Client: The target is a glutathione binding-like protein from an unclassified Mesorhizobium, possibly just one domain of it.

Target sequence: MLDWVASQYPALGVEGPMGRTRVLEALTYVSTEIHRSFKPMWHQGSDAEKAKARATITTQLGLFSDELKTDYLFGDKPSVADFYLFVMLLWAARFQVAVPAPLEALRARIAARPAVRAAMVREGLV

Starting minibinder: MSRYKEELEALFDYMREHGVEVNRTLVDIFEELFGDPDFRSDPARRRVFISIMRAMAEEAANQ

Here is the predicted structure of the unmutated complex.
Amino acid sequence: MLDWVASQYPALGVEGPMGRTRVLEALTYVSTEIHRSFKPMWHQGSDAEKAKARATITTQLGLFSDELKTDYLFGDKPSVADFYLFVMLLWAARFQVAVPAPLEALRARIAARPAVRAAMVREGLV
Amino acid sequence: MSRYKEELEALFDYMREHGVEVNRTLVDIFEELFGDPDFRSDPARRRVFISIMRAMAEEAANQ
Repeated sequence: MLDWVASQYPALGVEGPMGRTRVLEALTYVSTEIHRSFKPMWHQGSDAEKAKARATITTQLGLFSDELKTDYLFGDKPSVADFYLFVMLLWAARFQVAVPAPLEALRARIAARPAVRAAMVREGLV
Repeated sequence: MSRYKEELEALFDYMREHGVEVNRTLVDIFEELFGDPDFRSDPARRRVFISIMRAMAEEAANQ
């Protein structure tokens, strides 16, 4: 079954990949380039390995920062790509990774949503 | 089925119940993530990830 019905909203996909395709590309990038780069933080890497990982993660977050033109990655509402990126931003804060200002604003917008704030309280993150 | 796979299926069901599309690509990405030895062996990290995903699915439904 093809879900190209979402392509009936050409404003979301007209000037770039289809909105669904861009969401999937973002998910893949987060998984392969950002999430994986946190390994030294979880594996108790050396100070040098952690510093290199922080710099790498900051650079890779820069690609999302450069693309962020709306309140969320792909419009006025969060997509699953925003979901996954948000977890990466929470880890960035935990491990003191420098985050570009547009993505700090994104993190704050998501964290302020009632269900997200409640979950963060339940998990001891705030 | 391993514990993390049961956790993922429950998360996917929750996302679907809240109107979030769960396609094969999303499933493949999250299965690879949860199957990673670091993530697979860390139930607290998986719990936080799942808790946040569920909350964001709830917020998507409330728009």

Consultant: Every structure and binding outcome here is computed, and none is measured.

Client: In the first round, which direction does binding move with the binder replacements E21→A and E59→Y?

Consultant: Downward, in the prediction. Loop residue E21 loses its salt bridge to target R20. In helix 4, E59 has a salt bridge to target R113 and a hydrogen bond to the backbone of A115; tyrosine gives up both, though it packs against target P78 and hydrogen-bonds to R113. Either lost charge pair could matter. The starting design remains the reference, our best so far.

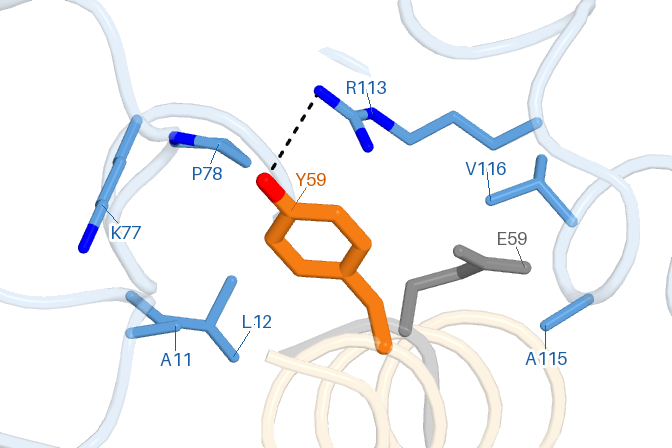
E59→Y near target P78, R113 and A115, with the old side chain gray, the new one orange and target residues blue. Only one of the repeated predictions is pictured each time, with dashes for its possible hydrogen bonds; only those that persist from model to model count as bonds in the text.

Client: What is the impact of R47→Y on binding strength?

Consultant: Predicted strength decreases. R47, in helix 4, forms a salt bridge with target E123, which tyrosine hardly reaches. That acidic partner seems to favor a positive charge, so R47 stays.

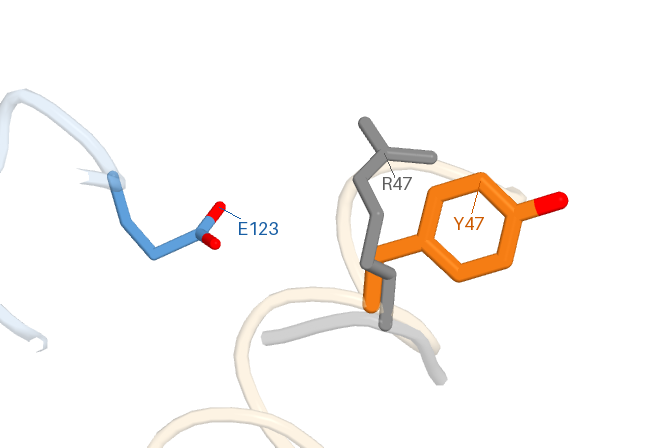
R47→Y beside target E123.

Client: Does E58→F strengthen, weaken or preserve binding?

Consultant: It preserves it, by this estimate. Both side chains rest against target A115 from helix 4. The ring finds no additional partner, and the reference keeps its glutamate.

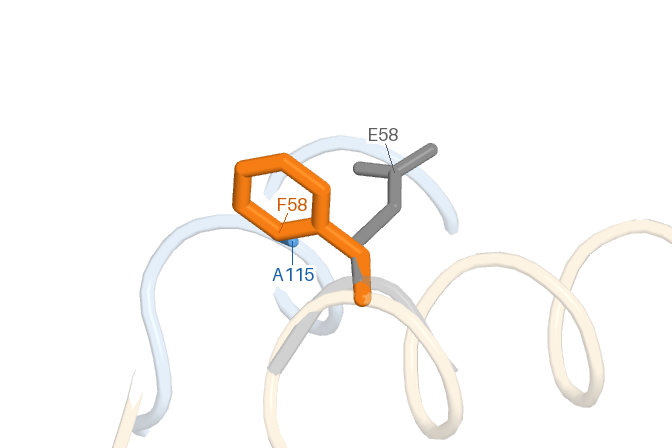
E58→F beside target A115.

Client: Which way does binding move with M15→R?

Consultant: Sharply downward, as modelled. M15, in helix 1, only grazes target V80, and the arginine variant cannot be placed on the target with confidence. So light a contact hardly explains the drop. Perhaps a charge is unwelcome near that nonpolar patch, or disturbs the binder's own packing. M15 stays.

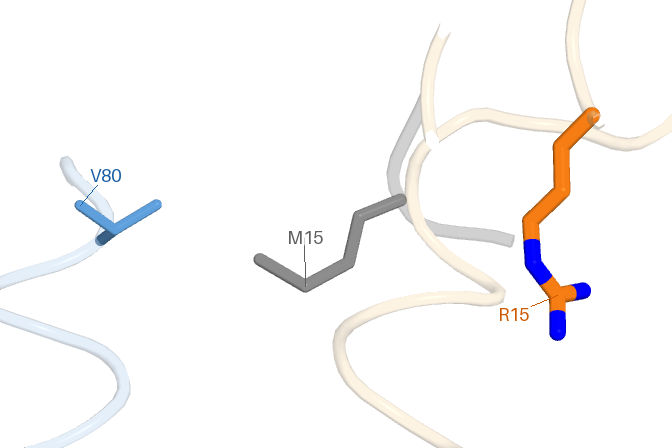
M15→R near target V80, with the variant overlaid on the earlier design's pose.

Client: What impact do I29→N and E58→F have together?

Consultant: Predicted binding is essentially unaffected. In helix 2, position 29 trades packing against target L27 for hydrogen bonds to T28 and S31, while F58 again lies against target A115. Since E58→F is neutral alone, the asparagine's polar contacts probably make up for the lost packing. Neither replacement is kept.

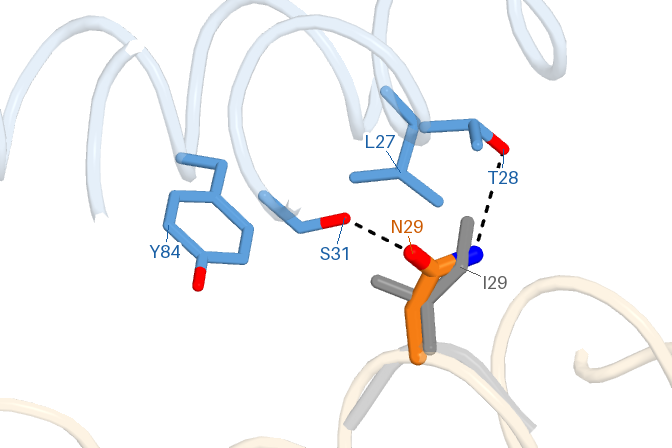
I29→N among target L27, T28, S31 and Y84.

Client: What is your best estimate for E21→M with A55→G?

Consultant: The pair weakens binding, by this estimate. Methionine still packs against target R20 but cannot form a salt bridge. In helix 4, glycine lacks the methyl group that A55 sets against target A115 and V116, and may also loosen the helix. Binder I52 and M56 pick up contacts, apparently without compensating. Either replacement could be responsible, and both are dropped.

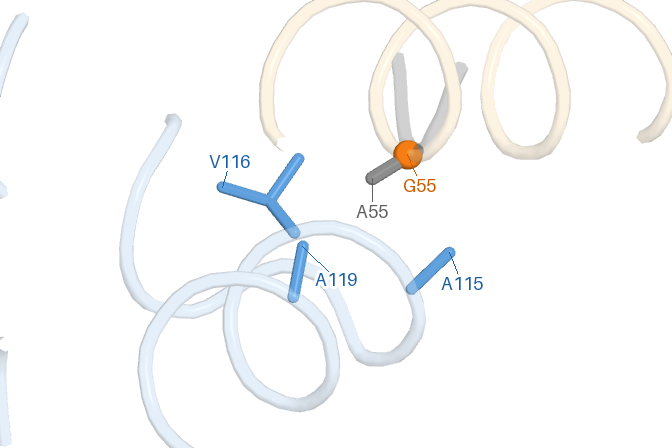
A55→G near target A115, V116 and A119.

Client: Where does M53→F take binding?

Consultant: Nowhere; the prediction stays flat. M53, in helix 4, lies against target F83, and phenylalanine extends that contact to Y84 and V87. This hydrophobic patch has room for a ring, but broader contact brings no evident benefit. M53 remains.

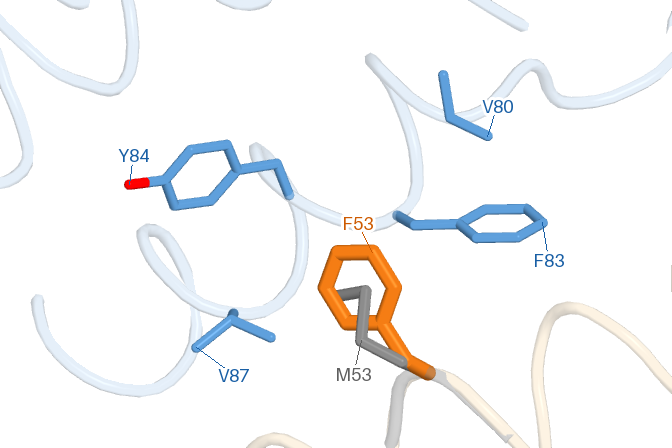
M53→F among target V80, F83, Y84 and V87.

Client: How does A60→M affect binding strength?

Consultant: Predicted strength increases. Near the end of helix 4, alanine only brushes target F83, whereas methionine reaches S79. Binder Q63 gains a hydrogen bond to the backbone of target P78, and binder M56 shifts from target F86 and I110 toward V80. The longer side chain plausibly seats this end of the helix better. This design becomes the reference.

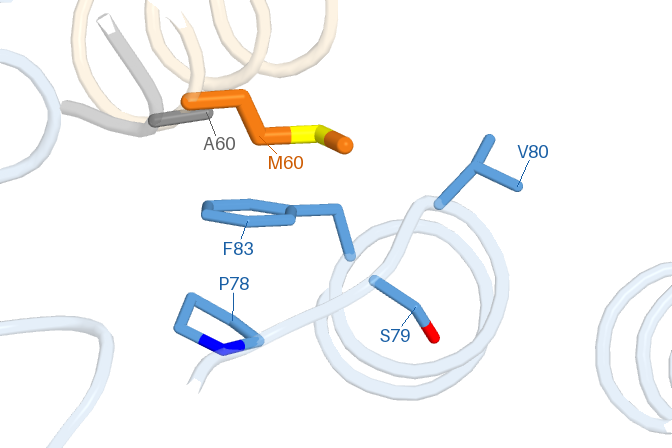
A60→M near target P78, S79, V80 and F83.

Client: Would L33→Y with F49→R strengthen, weaken or preserve binding?

Consultant: It weakens it greatly, by this estimate. In the reference, L33 in helix 2 contacts target H35, and F49 in helix 4 sits against target Y84 and V87. The variant has no reliable bound arrangement, so its contacts are unknown. A charge on that hydrophobic patch is a plausible cause, as is crowding by tyrosine. Neither is carried forward.

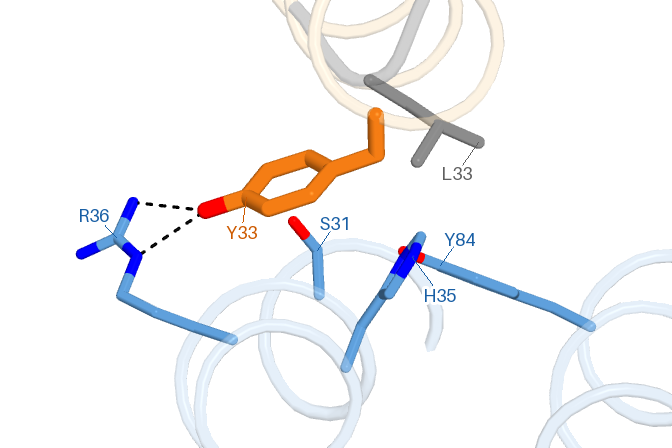
L33→Y near target S31, H35, R36 and Y84.

Client: Which direction does binding go with E32→R and L33→A?

Consultant: Upward, in the prediction. Both are in helix 2. Neither the reference's glutamate nor the new arginine holds a steady target contact at 32. Alanine at 33 only skims target H35 and Y84, while binder F30 gains packing against Y84. A smaller side chain may let the helix settle, but the contacts do not clearly explain the gain or divide the credit. Both replacements enter the reference.

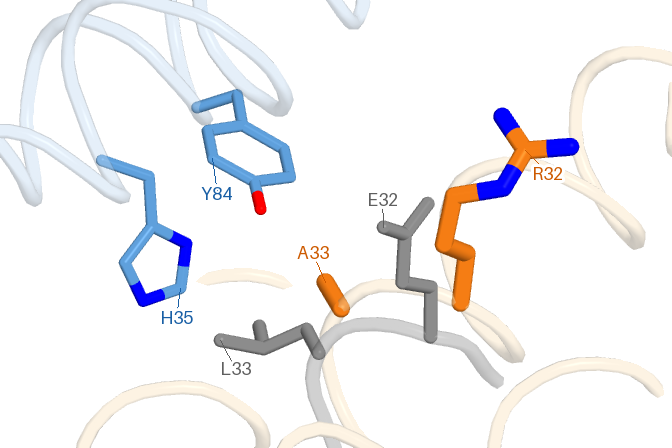
L33→A and E32→R, with target H35 and Y84.

Client: Identify the impact of I29→A.

Consultant: Modelled binding is about the same. Isoleucine packs against target L27 and T28; alanine keeps L27 and hydrogen-bonds to S31 through its backbone. Binder R32 also reaches target S31 and T32. The isoleucine's bulk seems dispensable, but with no gain the reference stands.

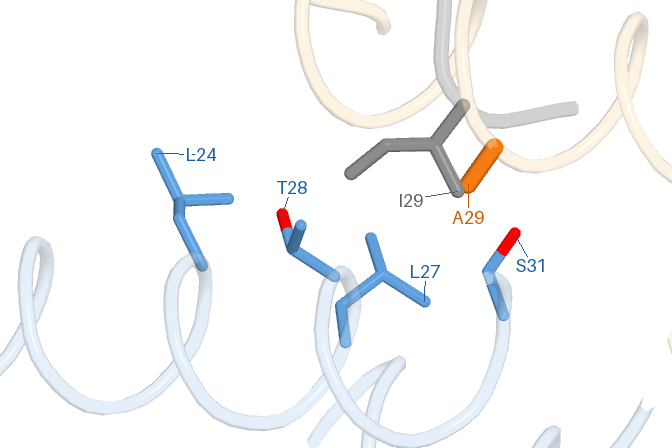
I29→A among target L24, L27, T28 and S31.

Client: Could you estimate the effect of R45→Y with Q63→M?

Consultant: Predicted binding weakens. Tyrosine keeps the helix 4 packing that R45 makes against target W42 and W91, and adds a hydrogen bond to H35. At the binder's tail, methionine still touches target K77 and P78 but loses glutamine's hydrogen bonds to R113 and the P78 backbone. Binder L26 and F39 lose packing too. These losses may outweigh the new contacts, though neither replacement is isolated. Both are dropped.

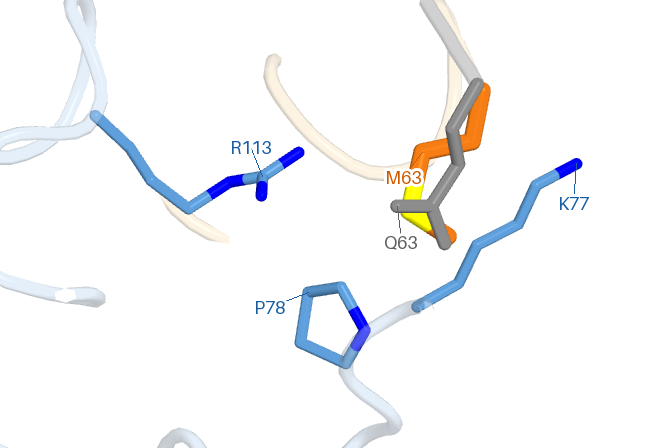
Q63→M beside target K77, P78 and R113.

Client: Which way does I29→S move binding?

Consultant: Neither way; it is predicted to stay flat. Serine keeps contact with target L27, gives up packing against T28 and hydrogen-bonds to S31. As with asparagine and alanine, a bond to S31 may offset reduced packing. I29 stays in the reference.

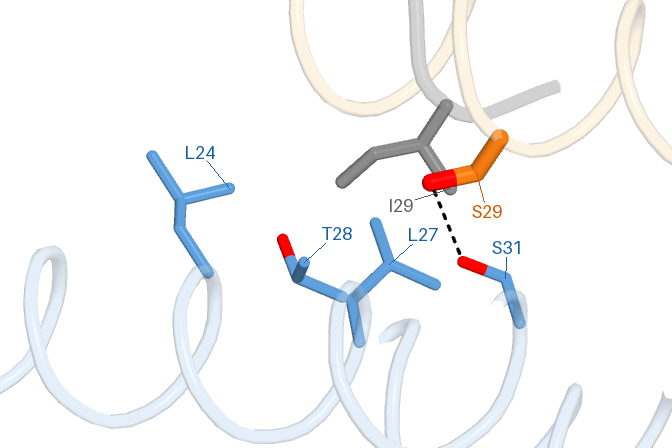
I29→S among target L24, L27, T28 and S31.

Client: What does A33→T do to binding strength?

Consultant: Computed strength is largely unaffected. Where alanine makes only glancing contact with target H35 and Y84, threonine hydrogen-bonds to Y84. The bond may merely repay the cost of taking its hydroxyl out of water. A33 is retained.

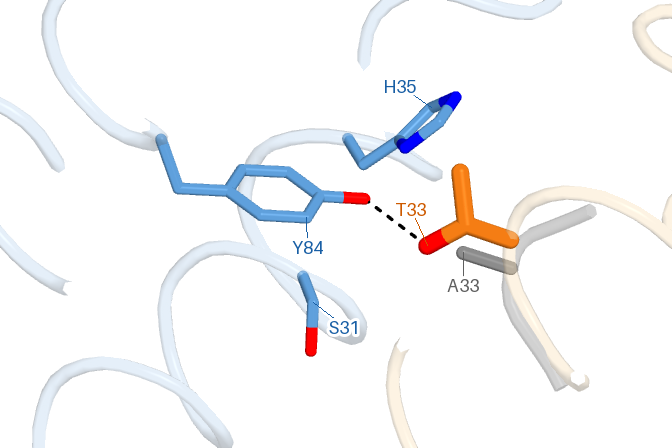
A33→T near target S31, H35 and Y84.

Client: Do E21→D and M56→G strengthen, weaken or preserve binding?

Consultant: They strengthen it, by this estimate. Aspartate keeps the salt bridge to target R20 that alanine and methionine lose. In helix 4, glycine gives up the packing of M56 against target V80 and F83, but binder M15 and M60 now meet V80, so removing bulk may let them close in. Binder D38 loses its salt bridge to target K39. Neither replacement can be credited alone, and the pair becomes part of the reference.

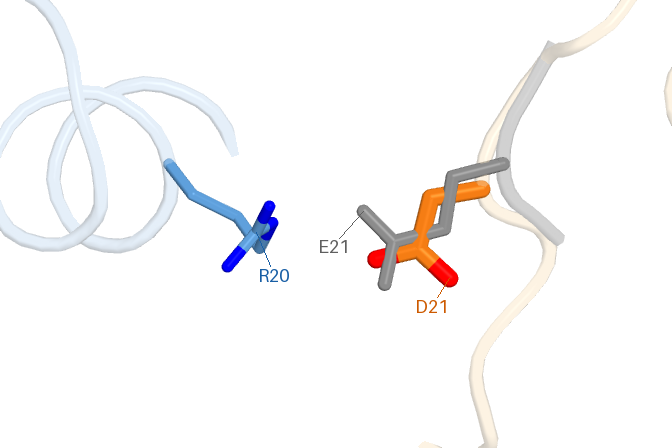
E21→D beside target R20.

Client: Where does binding go in the round with L8→A and D38→T?

Consultant: It stays level in the prediction. Position 8, in helix 1, has no lasting target contact either way. In helix 3, D38 hydrogen-bonds to target H43, whereas threonine bonds to H35 and packs against W42 and W91. Binder D36 loses its salt bridge and F30 its packing, so gains and losses may cancel. The reference is unchanged.

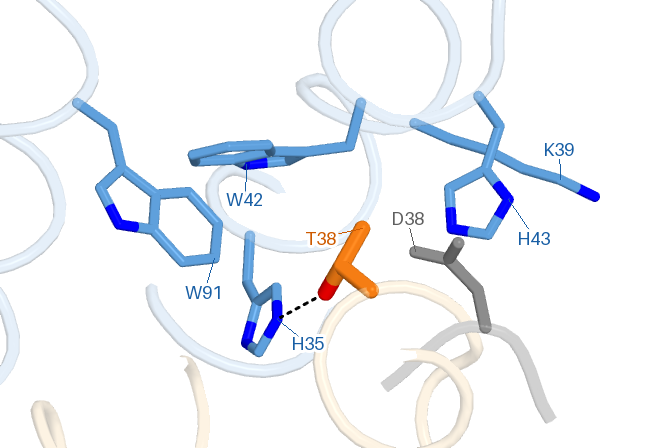
D38→T among target H35, K39, W42, H43 and W91.

Client: What is the impact of D42→S?

Consultant: Predicted binding is unaffected. This binder loop position makes no consistent target contact as aspartate or serine, which probably explains the indifference. D42 stays.

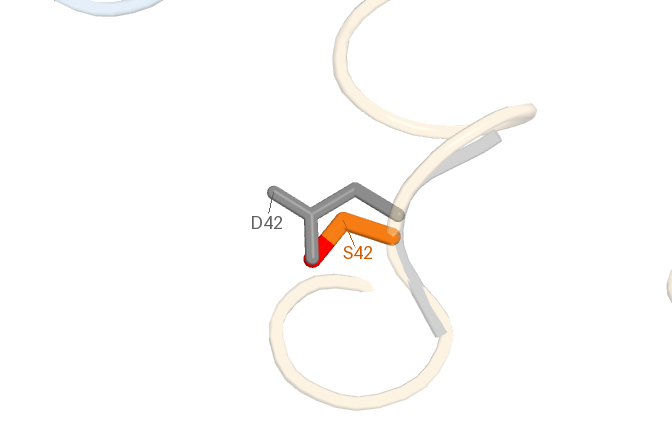
D42→S, with no target residue close enough to be drawn.

Client: What is your estimate for A10→G?

Consultant: It preserves binding, by this estimate. Neither residue engages the target from this spot in helix 1. Binder D38 regains its salt bridge to target K39 without evident benefit, and A10 is kept.

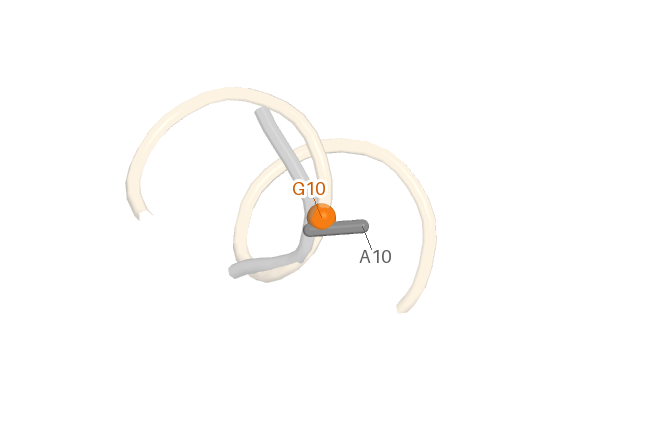
A10→G, with no target residue near enough to show.

Client: Which direction does binding move with D36→N and F39→W?

Consultant: Downward, as computed. In the binder's loop, neutral asparagine loses the salt bridge from D36 to target K39. In helix 3, tryptophan keeps the packing of F39 against target H35 and W91 and adds a hydrogen bond to H35. The lost charge pair is a likely cause, but the larger ring could contribute. Neither is adopted.

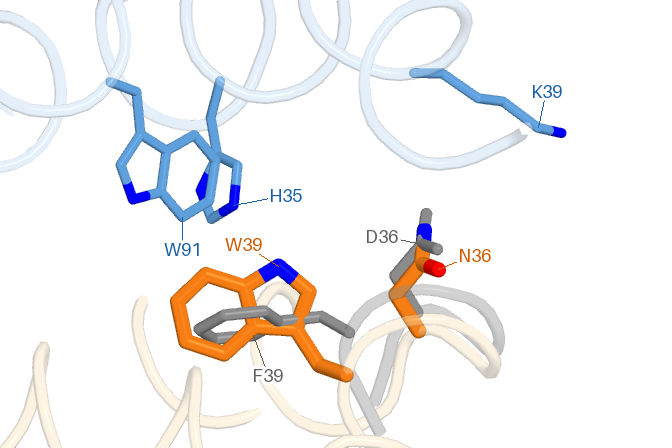
F39→W and D36→N, with target H35, K39 and W91.

Client: Which design is best overall?

Consultant: The one carrying A60→M, E32→R, L33→A, E21→D and M56→G. It is predicted to bind far better than the start, with a confidently modelled interface.

Its sequence is: MSRYKEELEALFDYMREHGVDVNRTLVDIFERAFGDPDFRSDPARRRVFISIMRAGAEEMANQ

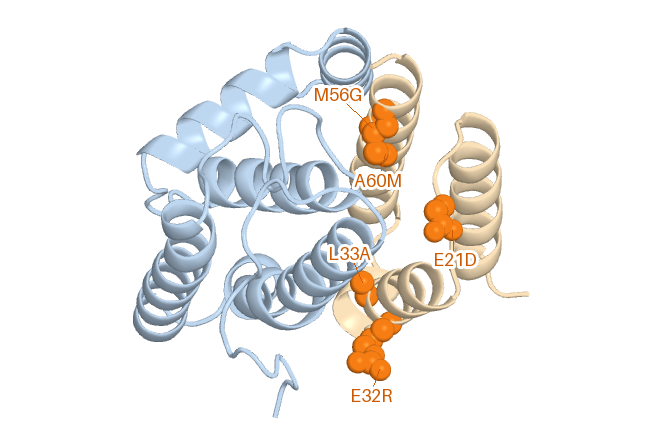
The final complex, with the target pale blue, the binder pale orange and side chains that differ from the start as orange spheres.

Client: What does this target want from a binder?

Consultant: The predictions favor a hydrophobic center. Binder F49, I52 and M53 cover target F83, Y84, F86, V87 and L90, while M15, L26, F30 and M60 gather around target V80. Binder F39 and R45 lie against target W91, and A55 fits against A115 and V116. Methionine at 60 is the only gain traced to a single replacement. Small residues at 33 and 56 appear in improved designs, each alongside another change.

Around that center, they favor complementary charges: acids at binder 21, 36 and 59 for target R20, K39 and R113, and arginine at 47 for target E123. Glutamine at 63 supplies a hydrogen bond to the target's P78 backbone. Binder R32 is an exception, sitting near the like charge of target R36, so its own value is uncertain.

They disfavor arginine at 15 and tyrosine at 47. With less certainty, because the changes come in pairs, avoid neutralizing those acids, arginine at 49, tyrosine at 33, glycine at 55 and methionine at 63. Position 29 tolerates small or polar side chains, while aromatic rings at 53 and 58 are accommodated without any predicted gain.